The target is a DUF3592 domain-containing protein from Burkholderiales.

Target sequence: MCLTVGASLVPLFVKPATTPCAYFSTPVRFIRIDSVPVESRRKTYRFPVVEYSYTVSGKQYTSKRMFCRDSNTVSVDWSKVERFFDDARGGTVVVAWVRPSSPESACISPDIEFSYSVMSNTSTQCRAN

Starting nanobody, numbered sequentially along the chain: EVQLLESGGGLVQPGGSLRLSCAASGRTFIFYDIGWFRQAPGKGREFVATINVIGGSTYYGDSVKGRFTISRDNSKNTAYLQMNSLRAEDTAVYYCAAEQISLDIRTRESDYEYWGQGTQVTVSS

Predicted complex (target, then binder):
């Protein structure tokens, strides 16, 4: 069940069920955490790469996806990525976002700029997108 | 959203060559692994080739190894599949696919979320 907390509700004339809650959160266990250099047009970018496991409805899954959006999200603030590495390797419980229709395809960063959430309580969270 | 558009398909004689292109939208092409798959009539999609972002590492399906070469030009947001020594068995719709980079080589259809519409390649005399 997706819980909508503090978010705007979709008007009644909009399609139901899948529109107001695109993702729900779940804690992850990291299998691999690294970064890779990516070179283009004489610039070097560093890109965070991950592999992690999580549970949905009692079934275990793995995912390698960092970003939830496939847009041109190139704003990777490396200080935020270093904090993510510290949290993930230091035992802080990071959450992934899972689409209800595709539980095998989780992702960590929901925004166009790199970001992540940590589990501060046991509540599952819901995002519209 | 990543959008992919294949081009370069057509009719070619056995033994001939053809180069397919996969143009990607957006400025973030450099963060995506690119794969090529093909689907002959009545069959599932078969892995053809993949090229990762880092180092340009490539991997090929057994049926095309030595005849096909995958490459990419990040400055043009385009990947290429050079197909040489074409055979009748290479007749298929060829699909370009993309997914966020990872540490693993992506050879399975399920590894890729984003797909082009495909381009027809027909090899016949």
């Amino acid at each position: 069940m997706c819980l909508t907390v503090g978010a705007s509700l979709v008007p009644l004339f909009v399609k139901p069920a899948t529109t107001p809650c695109a993702y729900f959160s779940t804690p992850v266990r990291f299998i691999r955490i690294d970064s890779v250099p990516v070179e283009s047009r004489r610039k070097t970018y560093r890109f965070p790469v991950v592999e992690y496991s999580y549970t949905v409805s009692g079934k275990q899954y793995t995912s390698k996806r960092m970003f939830c959006r496939d847009s041109n999200t190139v704003s990777v603030d490396w200080s935020k990525v270093e904090r993510f590495f510290d949290d993930a390797r230091g035992g802080t419980v990071v959450v992934a976002w899972v689409r209800p229709s595709s539980p095998e395809s989780a992702c960590i960063s929901p925004d166009i700029e790199f970001s992540y959430s940590v589990m501060s309580n046991t509540s599952t969270q819901c995002r519209a997108n | 959203e990543v959008q992919l558009l294949e081009s370069g398909g057509g009719l070619v004689q056995p033994g001939g060559s053809l180069r397919l292109s996969c143009a990607a939208s957006g400025r973030t092409f450099i963060f995506y692994d690119i794969g090529w798959f093909r689907q002959a009539p009545g069959k599932g999609r078969e892995f053809v080739a993949t090229i990762n972002v880092i180092g340009g590492s490539t991997y090929y399906g057994d049926s095309v190894k030595g005849r096909f070469t995958i490459s990419r030009d990040n400055s043009k947001n385009t990947a290429y599949l050079q197909m040489n020594s074409l055979r009748a068995e290479d007749t298929a719709v060829y699909y370009c696919a993309a997914e966020q980079i990872s540490l693993d080589i992506r050879t399975r259809e399920s590894d890729y979320e984003y797909w082009g519409q495909g381009t027809q390649v027909t090899v016949s005399s």

Every structure and outcome here comes from computer prediction, and none from a laboratory measurement.

Step 1. Is predicted binding tighter or looser after R27N, F31R, Y32T and L103F? The first three replacements lie in the nanobody's CDR1 loop and the fourth in CDR3. The starting design has no reliable placement on the target, so the old residues have no known partners.

Result: Looser. The variant's placement is also uncertain, leaving no contacts to explain the drop. The starting design stays.

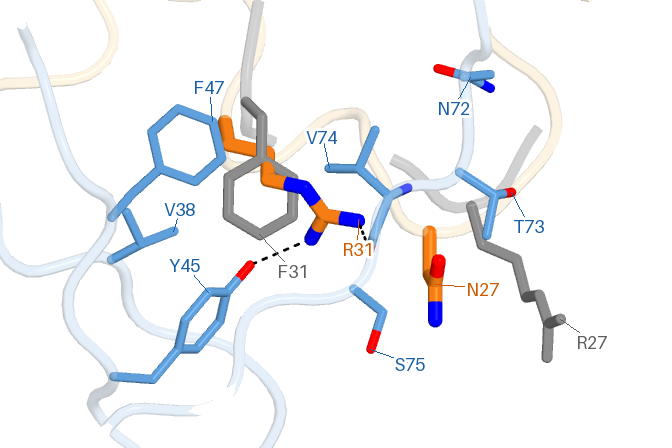
F31R and R27N near the target's Val38, Phe47, Asn72 and Val74, with old side chains gray, new ones orange and target residues blue. The close-ups each come from a single predicted structure, whose polar contacts are dashed; the text counts only contacts that most of the models share.

Step 2. Could E99D cost the binder some of its predicted grip? It shortens CDR3's Glu99, whose contacts are unknown at this stage, by one carbon while keeping the charge.

Result: Yes, the modelled grip loosens. Shorter reach might matter, but without a trustworthy pose that is a guess. Glu99 stays.

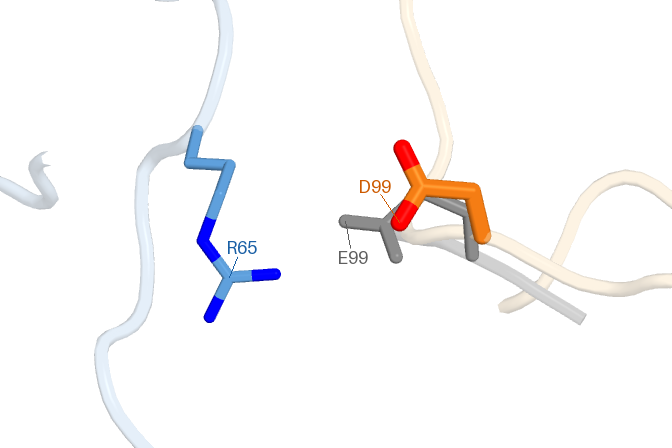
E99D beside the target's Arg65.

Step 3. How does predicted binding shift, if at all, with R106Y? CDR3's positively charged Arg106, with no established partner, becomes a neutral aromatic residue.

Result: It shifts upward, and this becomes the best design so far. The nanobody now has a credible pose, in which Tyr106 just grazes the target's Lys64. So light a contact explains little; removing a positive charge near that lysine may matter more.

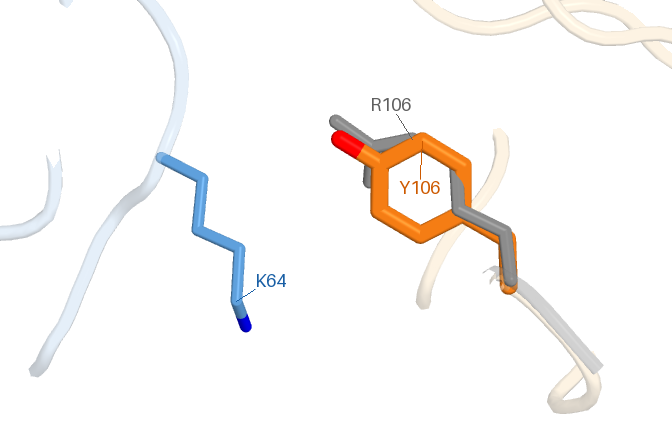
R106Y beside the target's Lys64.

Step 4. What is the predicted effect of Y114K on binding? Tyr114, in CDR3, only brushes the target's Asp70.

Result: Positive. Lys114 forms a salt bridge with that aspartate, and the binder's Arg27 comes to rest against the target's Asn72. Trading a marginal contact for a charge pair probably accounts for the gain. Y114K joins R106Y in the best design so far.

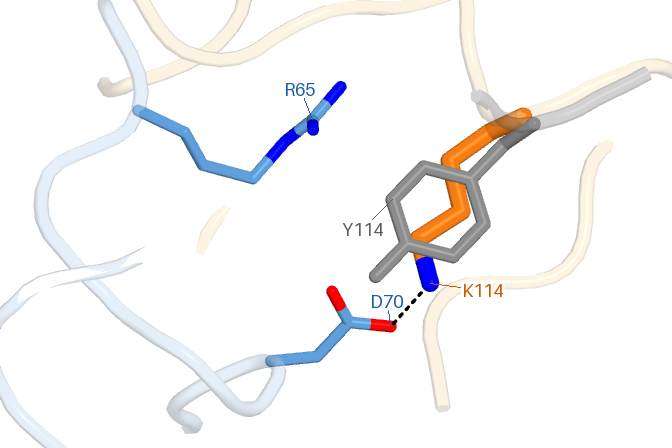
Y114K with the target's Arg65 and Asp70.

Step 5. Does F31D cost anything in predicted binding? Phe31, in CDR1, lies against the target's Val38, Phe47 and Val74.

Result: Yes, a great deal of predicted binding is lost, along with any dependable pose. A small, charged aspartate likely cannot cover this hydrophobic patch, and burying it would mean stripping away its water. Phe31 stays.

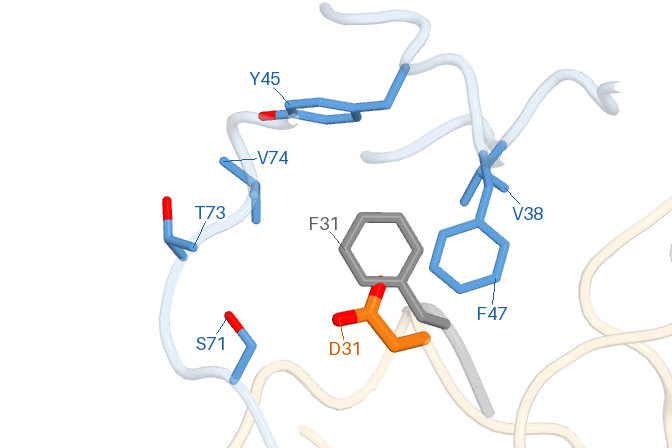
F31D, laid onto the earlier design's pose, among the target's Val38, Phe47 and Val74.

Step 6. Is modelled binding tighter or looser after F31K, V53I, I101V and S102A? The binder's Phe31 covers the hydrophobic patch, and CDR2's Val53 touches the target's Val38. In CDR3, Ile101 meets the target's Phe47 and Ser102 its Lys64.

Result: Far looser, with no settled placement, so all four are dropped. Another charge at position 31 is a plausible cause, though the replacements cannot be judged separately.

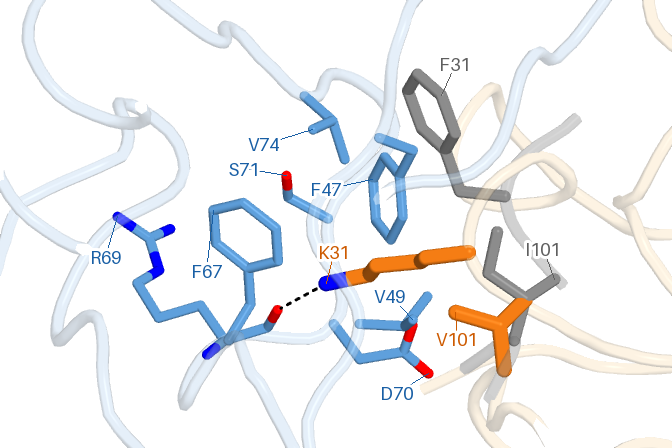
F31K and I101V near the target's Phe47, Val49 and Val74.

Step 7. Could Q100E weaken the predicted grip? CDR3's Gln100 rests against the target's Arg65 and Phe67 and hydrogen-bonds to the backbone of its Met66 and Phe67.

Result: Yes, the modelled grip loosens sharply and the pose becomes uncertain. Glutamate has nearly the same shape, but lacks the amide that lets glutamine donate hydrogen bonds. That loss, or a charge pressed against the backbone, probably outweighs any attraction to the target's Arg65. Gln100 stays.

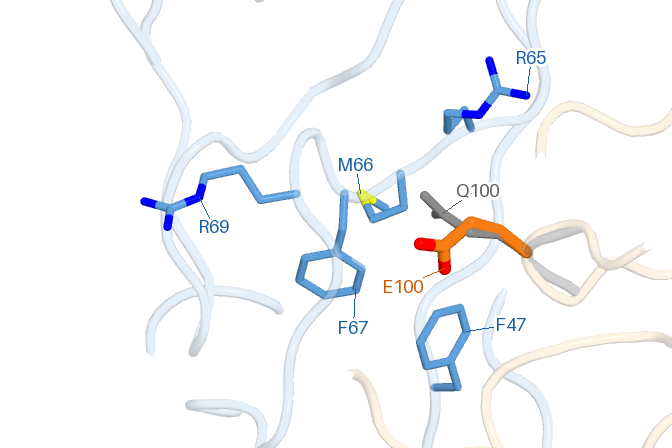
Q100E, laid onto the earlier design's pose, beside the target's Arg65, Met66 and Phe67.

Step 8. Which way, if any, does computed binding move with T28D? CDR1's Thr28 hydrogen-bonds to the backbone of the target's Ser71 and nestles against both that serine and Asn72.

Result: It moves steeply downward, and the model no longer places the nanobody reliably. Aspartate lacks threonine's hydroxyl and brings negative charge toward the loop bearing the target's Asp70; either could be responsible. Thr28 stays.

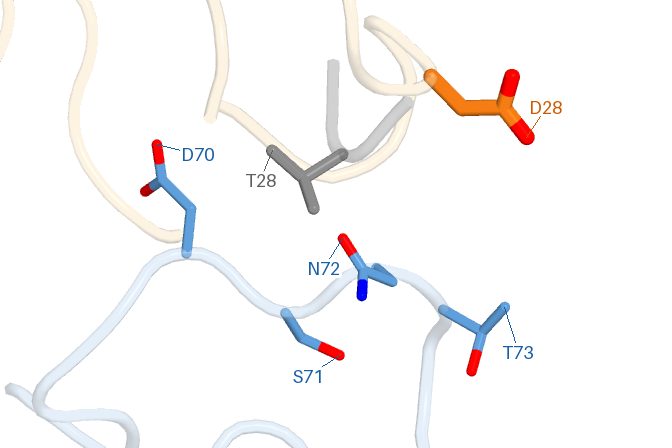
T28D beside the target's Asp70, Ser71 and Asn72.

Step 9. What is the predicted effect of I30R, V53A, I101P and K114Y together? CDR1's Ile30 touches the target's Val38, Ser40 and Tyr45. The binder's Val53 and Ile101 contact the target's Val38 and Phe47 respectively, and its Lys114 pairs with the target's Asp70.

Result: Strongly negative, with no credible pose, and the set is discarded. It undoes step 4, alters three hydrophobic contacts and constrains CDR3 with a proline, so the damage may have several sources.

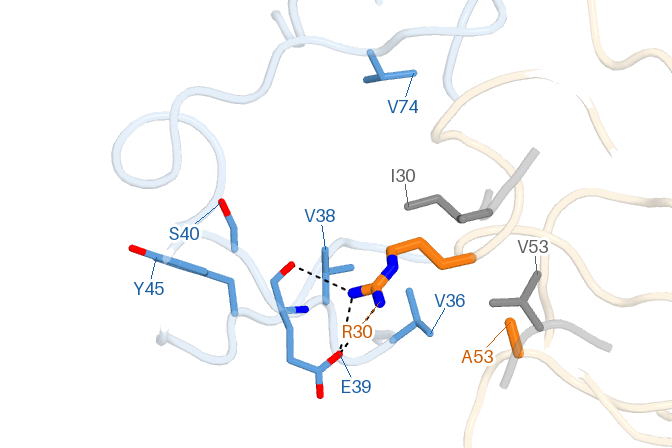
I30R and V53A near the target's Val36, Val38, Ser40 and Tyr45.

Step 10. Do I30S, Q100E, D104E and K114Y cost any modelled binding? The binder's Ile30, Gln100 and Lys114 make the contacts already described. CDR3's Asp104 forms salt bridges with the target's Arg32 and Lys64, while sitting near its like-charged Glu51.

Result: Yes, modelled binding falls heavily and the placement is unresolved. Q100E did as much alone and could be sufficient here, so little is learned about I30S or D104E. None is kept.

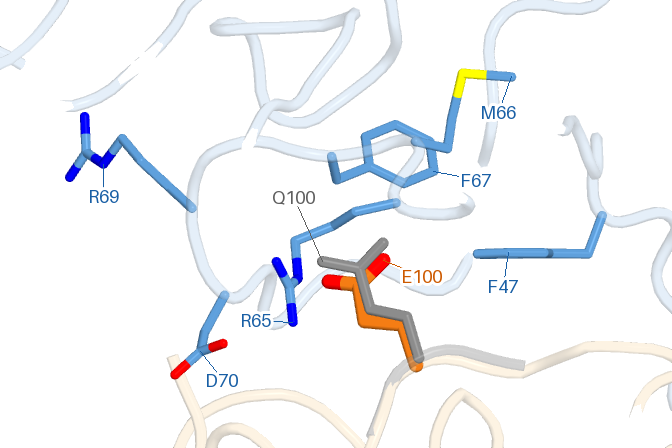
Q100E, laid onto the earlier design's pose, with the target's Arg65, Met66, Phe67 and Asp70.

Step 11. Is binding expected to be tighter or looser after R27L, V53I, Q100M and S102Y? The binder's Arg27, Val53 and Ser102 touch the target's Asn72, Val38 and Lys64 respectively, while its Gln100 bonds to the target's backbone.

Result: Much looser in the prediction, with no firm pose, and the set is dropped. Methionine cannot reproduce glutamine's hydrogen bonds, which fits the reading of step 7, although a bulky Tyr102 could also crowd the interface.

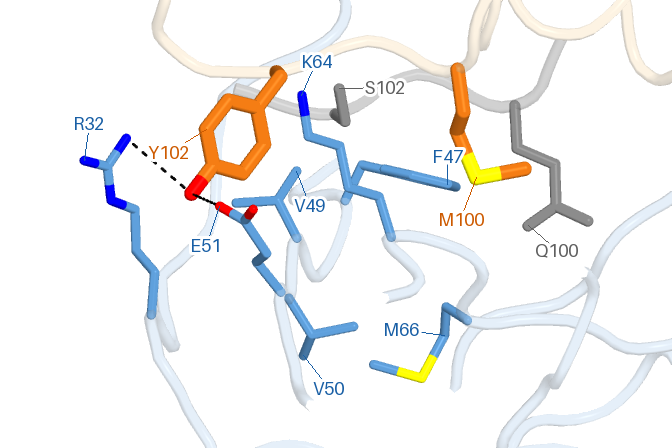
S102Y and Q100M near the target's Arg32, Phe47, Lys64 and Met66.

Step 12. Could R27Y, Y32N, E99K and K114E cost some predicted grip? The binder's Arg27 leans on the target's Asn72, and its Tyr32 hydrogen-bonds to the target's Asp70. Its Glu99 and Lys114 form salt bridges with the target's Arg65 and Asp70 respectively.

Result: Yes, the predicted grip loosens greatly, leaving the pose in doubt. Reversing both charges would turn two attractions into repulsions, a likely but unisolated cause. The step 4 design stays.

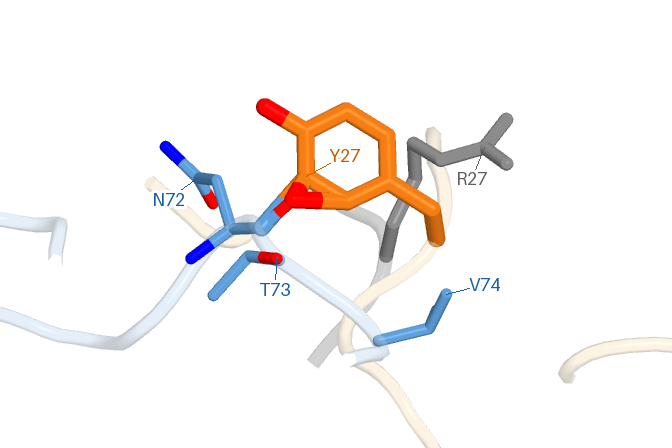
R27Y near the target's Asn72, Thr73 and Val74.

Step 13. How does predicted binding shift, if at all, with I30D, F31Y, I101V and E113L? The binder's Ile30, Phe31 and Ile101 sit on the patch around the target's Val38 and Phe47. CDR3's Glu113 forms salt bridges with the target's Arg65 and Arg99.

Result: It shifts far upward, making this the best design so far. Asp30 hydrogen-bonds to the target's Ser40. Tyr31 still covers the target's Phe47 and Val74 and adds a hydrogen bond to its Ser71 backbone. Val101 touches the target's Val36 as well as Phe47, while Leu113 gives up the salt bridges and lies against the target's Arg65 and Ser105. New hydrogen bonds around a preserved hydrophobic core may explain the gain, but no single replacement can claim it.

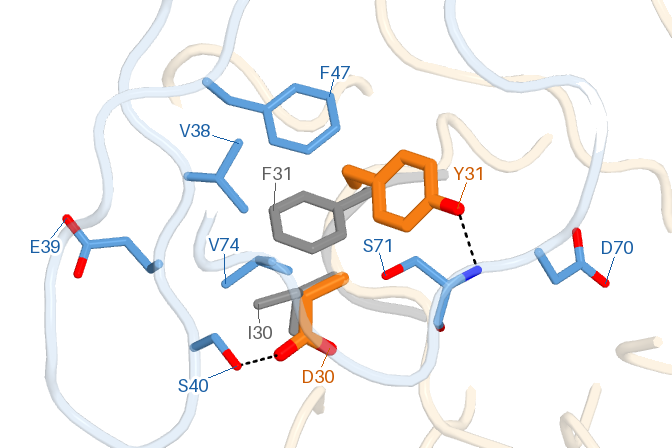
F31Y and I30D with the target's Ser40, Phe47, Ser71 and Val74.

Step 14. What does Y32R do to computed binding? CDR1's Tyr32 hydrogen-bonds to the target's Asp70.

Result: Negative, and by a wide margin. The binder's new arginine forms a salt bridge with that aspartate, so the contacts do not explain the loss. Perhaps the ring supports the loop's shape, or a second positive charge competes with the binder's Lys114. Tyr32 stays.

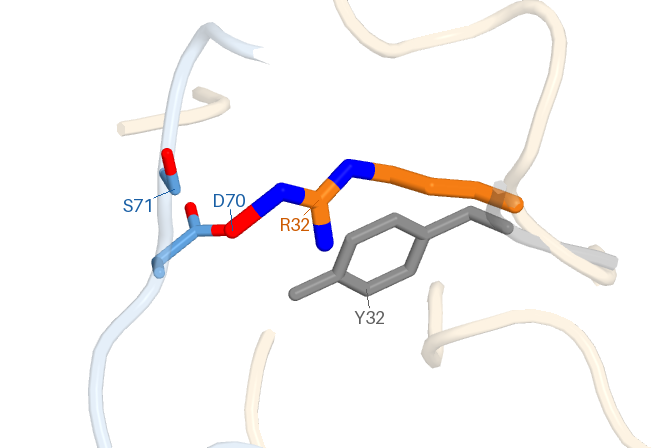
Y32R beside the target's Asp70 and Ser71.

Step 15. Do R27H, T28N, D30S and E99Y cost anything in predicted binding? The binder's Arg27 contacts the target's Asn72, and its Thr28 now only skims the target's Ser71. Its Asp30 bonds to the target's Ser40, and its Glu99 pairs with the target's Arg65.

Result: Yes, much predicted binding is lost, and no reliable pose remains. Removing the Glu99 salt bridge may contribute, as may disturbing three CDR1 positions at once. All four are dropped.

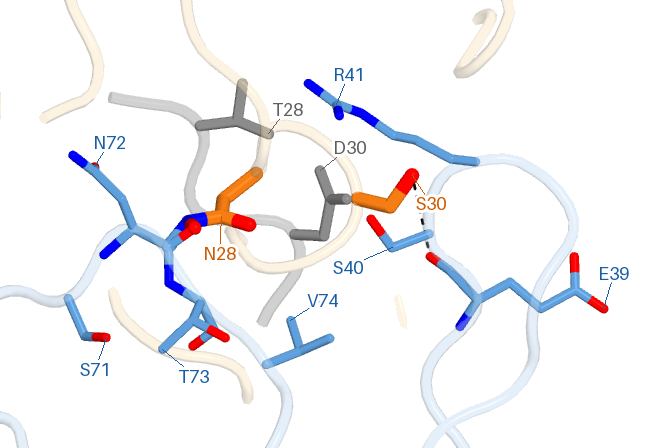
D30S and T28N near the target's Ser40, Ser71 and Asn72.

The best design overall is that of step 13, carrying I30D, F31Y, I101V, R106Y, E113L and Y114K. It has a confidently modelled interface and is predicted to bind far better than the start.

Final sequence: EVQLLESGGGLVQPGGSLRLSCAASGRTFDYYDIGWFRQAPGKGREFVATINVIGGSTYYGDSVKGRFTISRDNSKNTAYLQMNSLRAEDTAVYYCAAEQVSLDIYTRESDYLKWGQGTQVTVSS

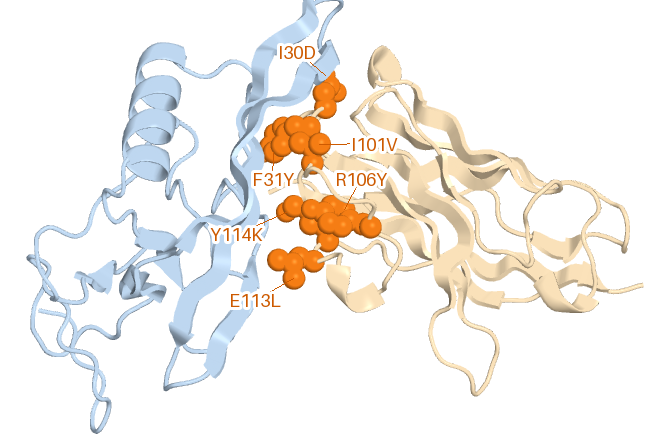
The final complex, with the target pale blue, the binder pale orange and side chains that differ from the start as orange spheres.

The predictions favor a binder that covers the target's hydrophobic strand surface: an aromatic residue at binder position 31 over the target's Phe47 and Val74, and aliphatic residues at 53, 54, 101 and 103 over its Val36, Val38, Phe47 and Val49. Around that core they favor specific polar partners. The binder's Gln100 bonds to the target's Met66 and Phe67 backbone, its Tyr32 and Lys114 engage the target's Asp70, and its Asp30 meets the target's Ser40. The binder's Glu99 pairs with the target's Arg65, and its Asp104 with the target's Arg32 and Lys64.

Single replacements give the firmest evidence: they favor tyrosine over arginine at binder position 106 and lysine over tyrosine at 114. They argue against aspartate at 28, 31 or 99, glutamate at 100 and arginine at 32. A new salt bridge is not enough to ensure better predicted binding when it displaces a side chain that already fits.